This round-by-round story is about a small 73-residue binder and its target, the Lrp/AsnC ligand binding domain-containing protein from Lentibacter.

The target: MSDCVFVQLRCKPGTTYKVAEALVMKELHSELYSTSGEWDLLLKVYVPKGEDIGKFINDQLLDVVDIERSLTTLTFKVF

The starting binder: SPRIRVRKPDGTTDAESEKDSDGLSIVIKEGVLFSLDKNSELTIKPKNPDLKPIPLSDDEFELASGTTIIVDR

The two are predicted to dock like this:
Amino acid sequence: MSDCVFVQLRCKPGTTYKVAEALVMKELHSELYSTSGEWDLLLKVYVPKGEDIGKFINDQLLDVVDIERSLTTLTFKVF
Amino acid sequence: SPRIRVRKPDGTTDAESEKDSDGLSIVIKEGVLFSLDKNSELTIKPKNPDLKPIPLSDDEFELASGTTIIVDR
Repeated sequence: MSDCVFVQLRCKPGTTYKVAEALVMKELHSELYSTSGEWDLLLKVYVPKGEDIGKFINDQLLDVVDIERSLTTLTFKVF
Repeated sequence: SPRIRVRKPDGTTDAESEKDSDGLSIVIKEGVLFSLDKNSELTIKPKNPDLKPIPLSDDEFELASGTTIIVDR
């Protein structure tokens, strides 16, 4: 079973398509959506059990140019 | 406003994009990138050819799972 987390990205102006294009080639996310406001992209990511969540995401984003900021939000427990 | 919506195979709405800071609406689902630019021009980029969506209309596309992508221009 994998953990589900959300990653928000802020992209350098004018680069959001190029960032998304690079990300479609990754095994990082199950889905990605553009968003309004302070962030440009929202990714839904399944992290394999046993992986360090932060390292897993960072390793996948390291070579993607034009990402200015990222924020990873862990999912809540289910009641 | 222009957006891209995702409909689950059971017909319920899953999610939708908003315009980003560049004026684009983008969805990646099941290895396929859908982008609607500020001029309402649609780009579809599958990760590989096996994932090419089936057009149901000019603005509606079916993915392998039965998920539907709807483009609101």

The structures and binding outcomes here all come from computation on predicted interfaces; nobody has measured them.

### Round 1: Ser25Ala + Ser35Val

We begin with two serines on neighboring strands of the binder. Ser25 only grazes the target's Ser34, while Ser35 rests against the target's Tyr17. Alanine goes in at the first, valine at the second.

The predicted affinity conferred by Ser25Ala + Ser35Val trails that of the working design by a wide margin, so the starting binder stays in place. The model no longer settles on a trustworthy placement, which leaves no new contacts to read. Both substitutions remove a hydroxyl, but the pair can't tell us which one matters.

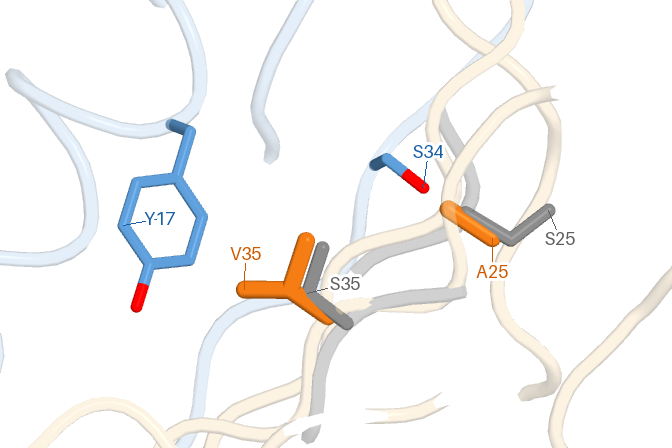
Binder Ser25Ala and Ser35Val laid onto the earlier design's pose, with old side chains gray, new ones orange and the target's Tyr17 and Ser34 blue. Each close-up shows one of several predicted models, with close polar atoms joined by dashes; the text follows the consensus of the predictions, so the two can differ.

### Round 2: Lys19Ala

Lys19 sits in a binder loop and makes only marginal contact with the target's Thr35 and Ser36. Alanine trims away its long, charged side chain.

For the Lys19Ala variant, the predicted binding affinity declines sharply, and lysine stays. The docked arrangement becomes unreliable. Such slight contacts don't explain so large a drop, so this one remains open.

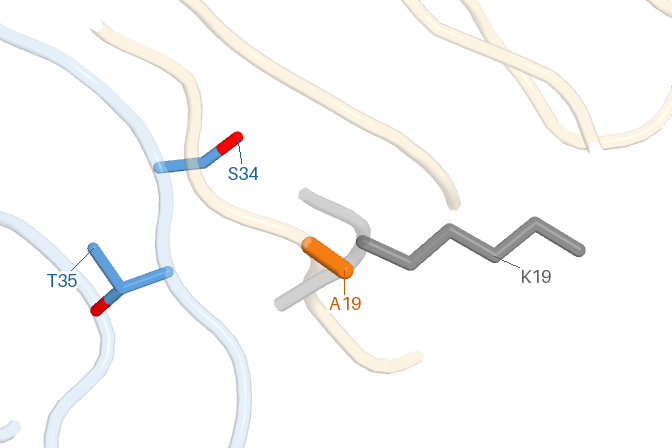
Binder Lys19Ala laid onto the earlier design's pose, beside the target's Ser34 and Thr35.

### Round 3: Glu16Ile + Leu33Gln

Glu16, on a binder strand, lightly brushes the target's Tyr33. Leu33, on another strand, lies against the target's Tyr17, Ala20, Glu21 and Val24. The substitutions make the first position greasy and the second polar.

Glu16Ile + Leu33Gln appears, in the model, to impair binding to the target severely. The working design is unchanged. No dependable interface comes back. Polar glutamine is probably a poor partner for Ala20 and Val24, though isoleucine at 16 may share the blame.

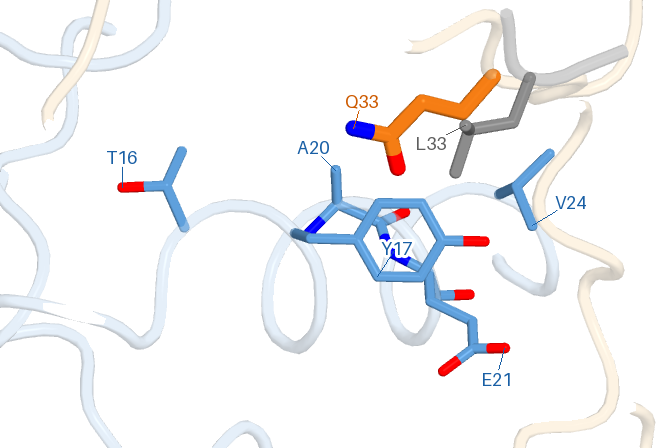
Binder Leu33Gln laid onto the earlier design's pose, with the target's Thr16, Tyr17, Ala20, Glu21 and Val24.

### Round 4: Leu24Asp

Now a single substitution in a binder loop. Leu24 packs against the target's Tyr17, and aspartate puts a shorter, negatively charged side chain there.

With Leu24Asp, this binder is predicted to grip the target far worse, so leucine remains. The model loses its confident placement. The likely reason is simple: a charged group is a weak substitute for a greasy one against an aromatic ring.

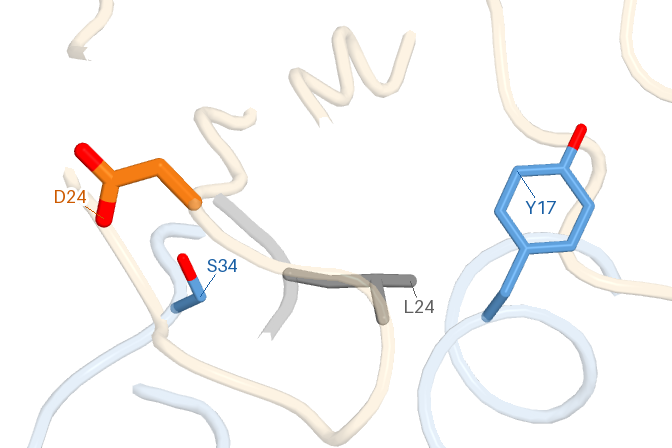
Binder Leu24Asp laid onto the earlier design's pose, near the target's Tyr17 and Ser34.

### Round 5: Leu24Asn

Same position, same contact with the target's Tyr17, but now asparagine: about the size of aspartate, polar, and without the charge.

Predicted binding is evaluated for Leu24Asn, which hurts it badly. The leucine is kept again. Here too, no reliable interface forms. Since the neutral side chain also fails in the model, lost greasy contact seems a better explanation than charge alone.

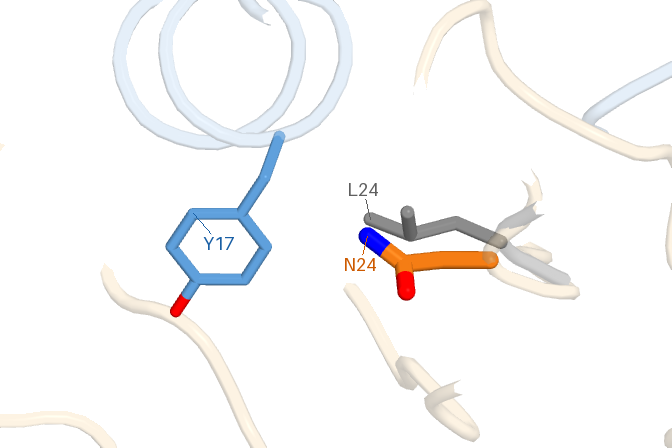
Binder Leu24Asn laid onto the earlier design's pose, near the target's Tyr17.

### Round 6: Ser35Val

This round takes one half of the opening pair by itself. Ser35 touches the target's Tyr17, and valine replaces its small polar side chain with a bulkier, greasy one.

Swapping in Ser35Val is expected to leave a much weaker binder of the target, so the serine holds its place. Again the complex has no dependable placement. The bulk of valine may be unwelcome here, and this substitution alone is enough to produce a large predicted loss.

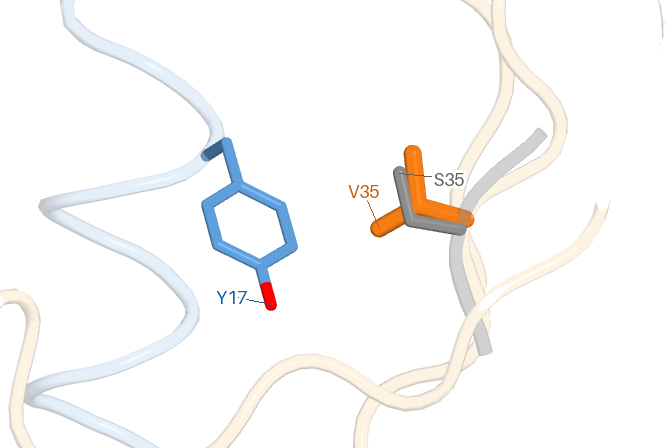
Binder Ser35Val laid onto the earlier design's pose, near the target's Tyr17.

### Round 7: Glu18Leu

Glu18 is in a binder loop. Its backbone hydrogen-bonds to the target's Ser34, and the residue also packs against the target's Thr35. Leucine swaps the charged side chain for a greasy one.

The predicted affinity conferred by Glu18Leu falls far short of the working design's, and glutamate stays. No interface can be read with confidence. The contacts don't really say why, because leucine has a backbone too and could in principle keep those hydrogen bonds.

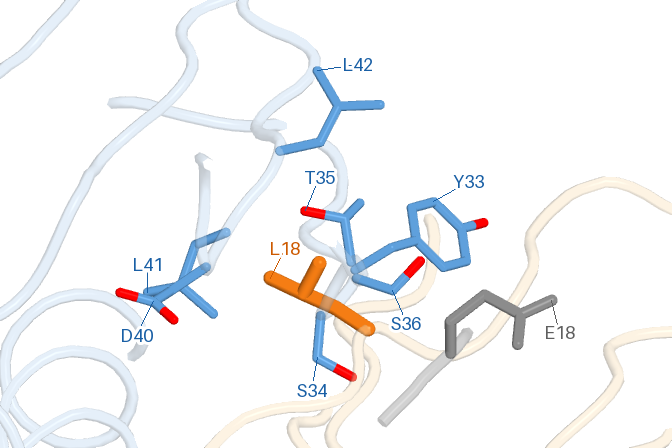
Binder Glu18Leu laid onto the earlier design's pose, with the target's Tyr33, Ser34, Thr35, Ser36, Asp40, Leu41 and Leu42.

### Round 8: Leu33Glu

Back to Leu33 and its neighbors on the target, Tyr17, Ala20, Glu21 and Val24. This time glutamate goes in alone.

For the Leu33Glu variant, the computed binding affinity declines steeply. Leucine carries on. The model finds no convincing placement. A charged side chain probably sits badly beside Ala20 and Val24, and its negative charge would also be near the target's own Glu21.

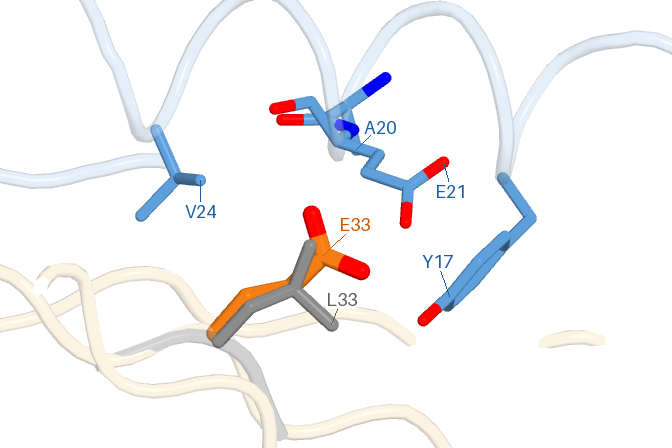
Binder Leu33Glu laid onto the earlier design's pose, with the target's Tyr17, Ala20, Glu21 and Val24.

### Round 9: Asp20Gln + Ile28His

Asp20, in a binder loop, hydrogen-bonds to the target's Thr16 and lies near the target's Asp40, which carries the same charge. Ile28, on a strand, packs on the target's Ala20, Val24, His29 and Leu32, and pairs backbone to backbone with Leu32.

Asp20Gln + Ile28His appears to impair predicted binding heavily, and neither substitution is kept. This time there are contacts to inspect. Gln20 reaches the target's Ser34 and the backbone of Asp40, but no longer Thr16. His28 keeps the backbone pairing yet loses its packing on Ala20 and Leu32. Nearby, the binder's Ser21 gives up its hydrogen bonds to Asp40. Polar histidine may suit that greasy patch poorly, but the two effects can't be separated.

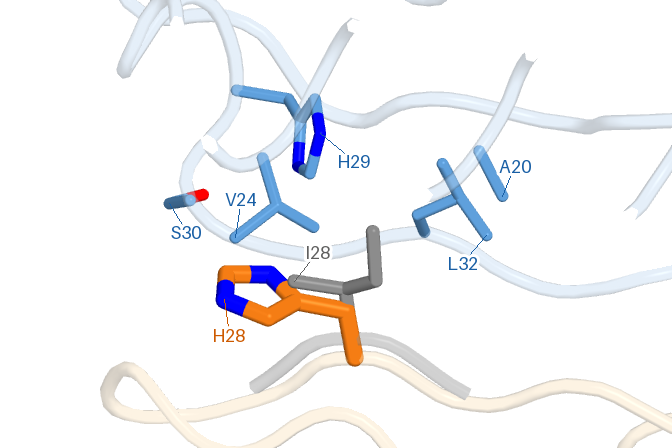
Binder Ile28His with the target's Ala20, Val24, His29, Ser30 and Leu32.

### Round 10: Asp22Leu + Lys47Val

The side chain of Asp22 hydrogen-bonds to the target's Thr16 and to the backbone of Gly14, Thr15 and Thr16. Lys47 packs on the target's Met25 and forms a salt bridge with Glu27. Both positions receive greasy side chains.

With Asp22Leu + Lys47Val, this binder is modelled to hold the target far less well, so both original residues stay. No reliable interface survives. Neither new side chain can hydrogen-bond or carry charge, which probably matters, though the cost can't be divided between them.

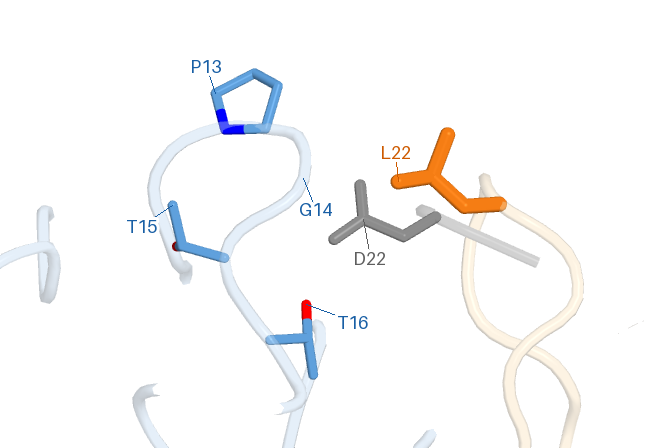
Binder Asp22Leu with the target's Pro13, Gly14, Thr15 and Thr16.

### Round 11: Asp20Asn

We return to Asp20, which hydrogen-bonds to the target's Thr16 and sits close to the like-charged Asp40. Asparagine is similar in size but neutral.

Predicted binding is evaluated for Asp20Asn, which helps it. This substitution joins the working design. Asn20 keeps the hydrogen bond to Thr16 and the packing on Thr16 and Asp40. Relief from the repulsion between like charges is the likely reason.

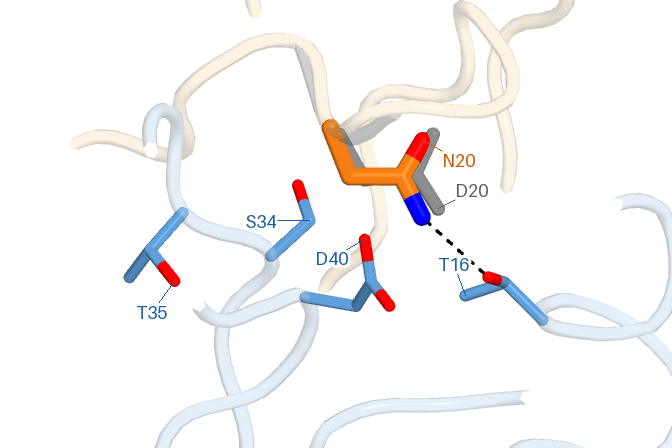
Binder Asp20Asn with the target's Thr16, Ser34, Thr35 and Asp40.

### Round 12: Ala15Ile

With Asn20 now in place, attention moves to Ala15, a strand residue that packs on the target's Tyr33. Isoleucine is also greasy, but much larger.

Swapping in Ala15Ile is predicted to leave a far weaker binder of the target, so alanine remains. The placement is no longer trustworthy. Perhaps the spot has too little room for the added bulk.

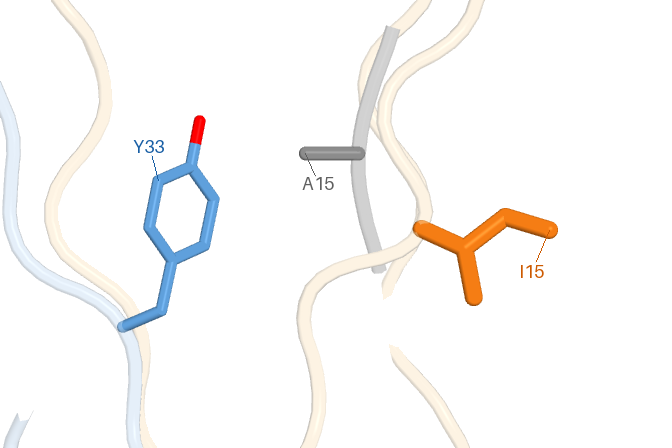
Binder Ala15Ile laid onto the earlier design's pose, near the target's Tyr33.

### Round 13: Pro2Lys + Lys29Arg

Pro2, near the start of the binder, has no steady contact with the target. Lys29, on a strand, forms a salt bridge with the target's Glu31. Lysine goes in at 2 and arginine at 29.

The predicted affinity conferred by Pro2Lys + Lys29Arg exceeds that of the working design, and both substitutions are carried forward. Lys2 still touches nothing steadily. Arg29 keeps the salt bridge, packs on Glu31 and adds a hydrogen bond to the target's Tyr33. Those added contacts may help, but a contribution from Lys2 can't be excluded.

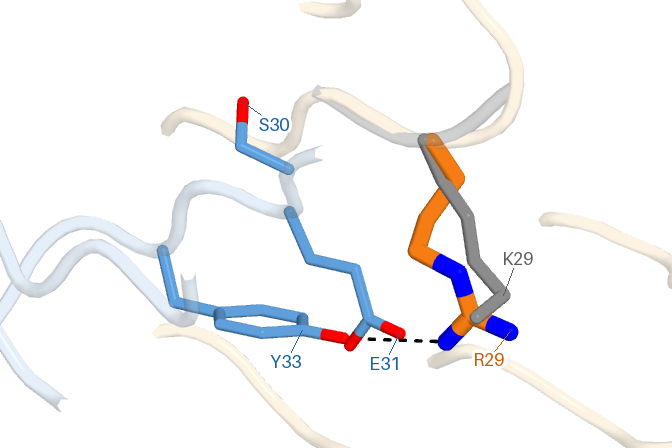
Binder Lys29Arg with the target's Ser30, Glu31 and Tyr33.

### Round 14: Leu33Phe

Leu33 comes up once more, still against the target's Tyr17, Ala20, Glu21 and Val24. Phenylalanine keeps the position greasy but makes it larger and aromatic.

For the Leu33Phe variant, the predicted binding affinity declines, and leucine stays. Phe33 touches the same target residues. Around it, the binder's Thr43 loses Tyr17, while Lys45 stops packing on Glu21 and hydrogen-bonds to Tyr17. The larger ring may be disturbing its neighbors.

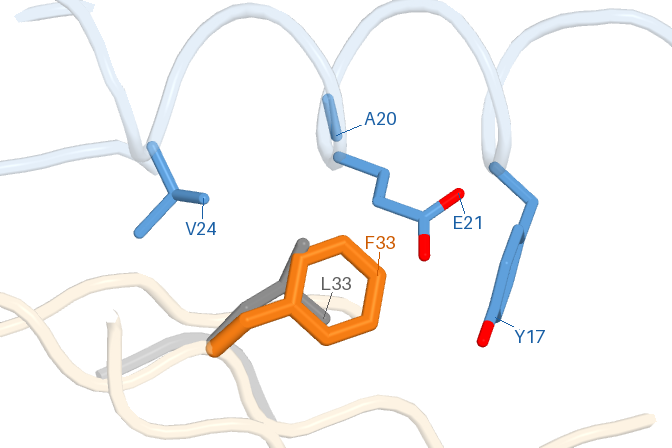
Binder Leu33Phe with the target's Tyr17, Ala20, Glu21 and Val24.

### Round 15: Ile26Pro + Lys45Thr

Ile26, on a binder strand, packs on the target's Ala20, Leu32 and Ser34, and its backbone hydrogen-bonds with Ser34. Lys45 packs on the target's Glu21 and forms a salt bridge with it. Proline and threonine replace them.

Ile26Pro + Lys45Thr appears to impair modelled binding severely; the working design stands. No confident interface remains. Proline lacks the backbone hydrogen that strand pairing often uses, and threonine has no charge to offer Glu21. Either could contribute.

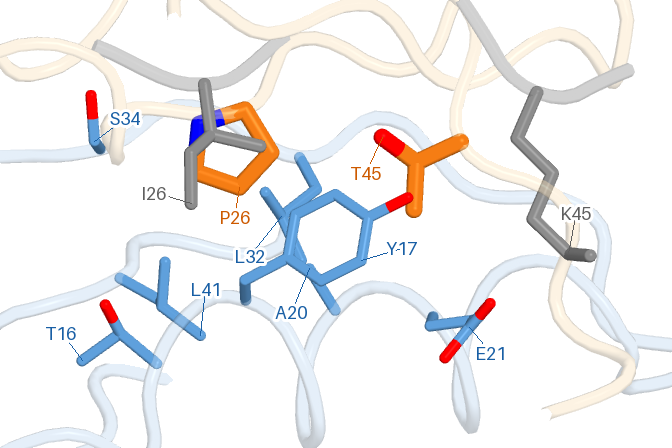
Binder Ile26Pro and Lys45Thr laid onto the earlier design's pose, with the target's Thr16, Tyr17, Ala20, Glu21, Leu32, Ser34 and Leu41.

### Round 16: Val32Phe + Ser57Thr

Val32 just grazes the target's Val24, and Ser57 has no steady contact with the target. Phenylalanine and threonine are both larger than what they replace.

With Val32Phe + Ser57Thr, this binder is predicted to grip the target far worse, and neither is adopted. Neither new side chain makes a steady contact. Elsewhere, Glu18 loses its backbone pairing with the target's Ser34 and its packing on Thr35, and Asn20 no longer packs on Thr16. The contacts don't show how the substitutions cause this.

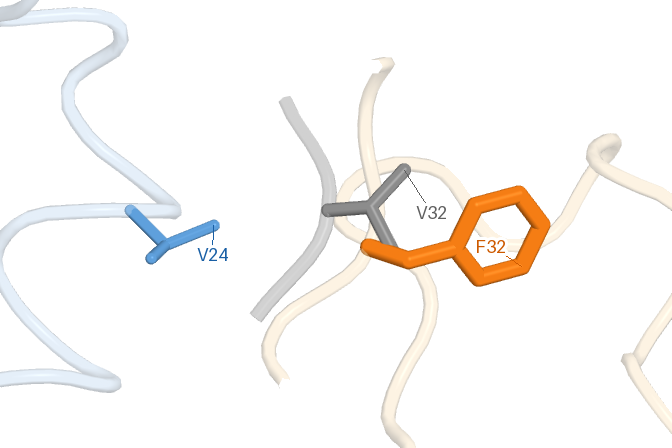
Binder Val32Phe near the target's Val24.

### Round 17: Lys45Tyr

Lys45 now changes alone. It packs on the target's Glu21 and bridges to it through opposite charge; tyrosine is large, aromatic and neutral.

Predicted binding is evaluated for Lys45Tyr, which hurts it badly, so lysine is retained. The model offers no dependable placement. Losing the positive charge opposite Glu21 is the plainest explanation.

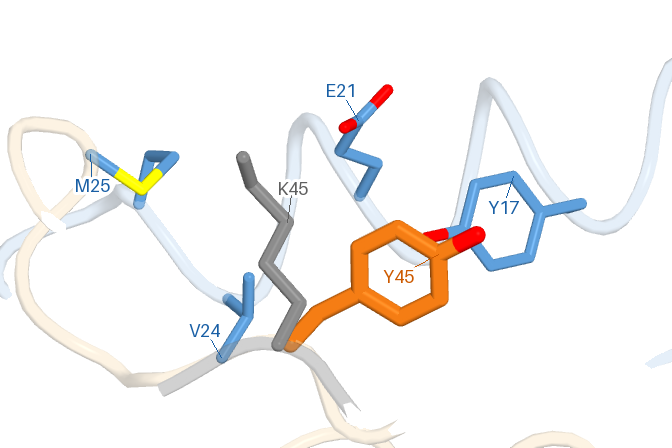
Binder Lys45Tyr laid onto the earlier design's pose, with the target's Tyr17, Glu21, Val24 and Met25.

### Round 18: Ser35Tyr

Ser35 still rests on the target's Tyr17. Tyrosine keeps a hydroxyl but adds a large aromatic ring.

Swapping in Ser35Tyr is expected to leave a weaker binder of the target, and serine stays. Tyr35 does pack on Tyr17. Meanwhile, the binder's Ile28 loses Ala20 and Thr43 loses Tyr17, so the extra bulk may be costing its neighbors their contacts.

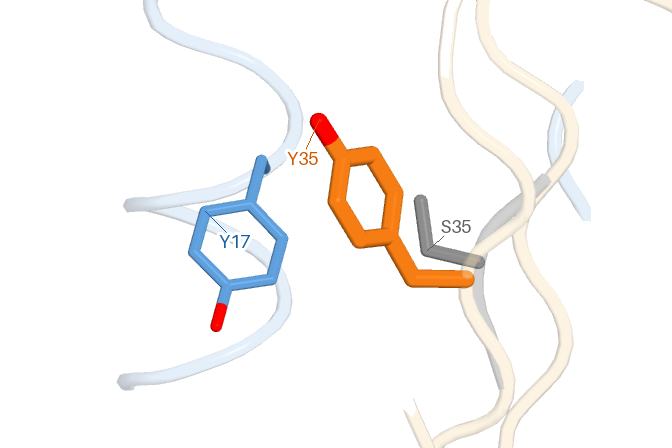
Binder Ser35Tyr near the target's Tyr17.

### Round 19: Ser35Val

Valine returns at 35, against the same Tyr17, but now in a binder that carries Lys2, Asn20 and Arg29.

The predicted affinity conferred by Ser35Val trails that of the working design, which is left as it was. The interface holds together this time, and Val35 packs on Tyr17. However, the binder's Leu33 loses its own contact with Tyr17. As with tyrosine, added bulk seems to cost a neighbor.

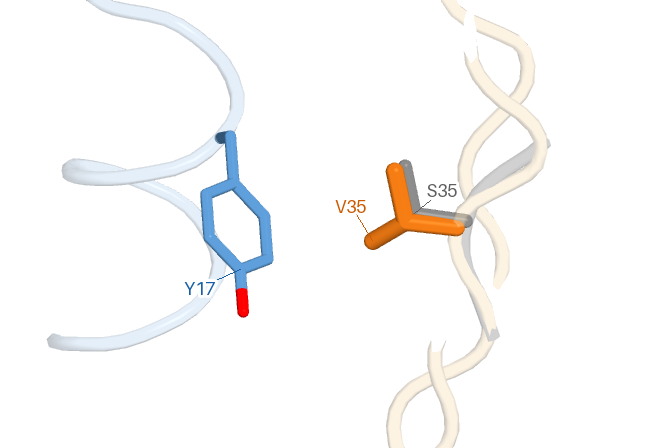
Binder Ser35Val near the target's Tyr17.

### Where the design ends up

The best design overall is the one from round 13, with Pro2Lys, Asp20Asn and Lys29Arg. It is predicted to bind better than the starting binder.

The final binder: SKRIRVRKPDGTTDAESEKNSDGLSIVIREGVLFSLDKNSELTIKPKNPDLKPIPLSDDEFELASGTTIIVDR

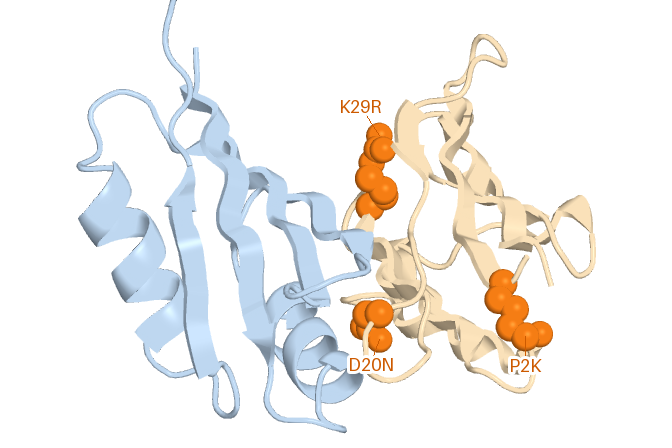
The whole final complex, with the target pale blue, the binder pale orange and the side chains that differ from the start shown as orange spheres.

### What this target wants

The predictions favor a greasy center facing the target's helices. Leucine does best at binder position 33: glutamate and phenylalanine each lose ground alone, and glutamine does so in a pair. Position 24 also favors leucine over aspartate or asparagine, against the target's Tyr17. Ile26 and Ile28 appear to belong to this core, though each was changed only alongside another residue.

Small side chains are favored at 15 and 35. Isoleucine at 15, and valine or tyrosine at 35, all fare worse in the model.

Around the edge, charge should complement the target. Lysine at 45 suits Glu21, and a positive residue at 29 suits Glu31, with arginine looking promising but tested only together with Pro2Lys. Near Asp40, neutral asparagine at 20 is favored over aspartate. Asp22 and Lys47 make fitting polar contacts, although their joint test can't rank them.

Glu18 and Lys19 are also best left alone, even though their contacts don't explain why. Above all, avoid polar groups in the greasy center, extra bulk beside Tyr17 and Tyr33, and negative charge facing Asp40.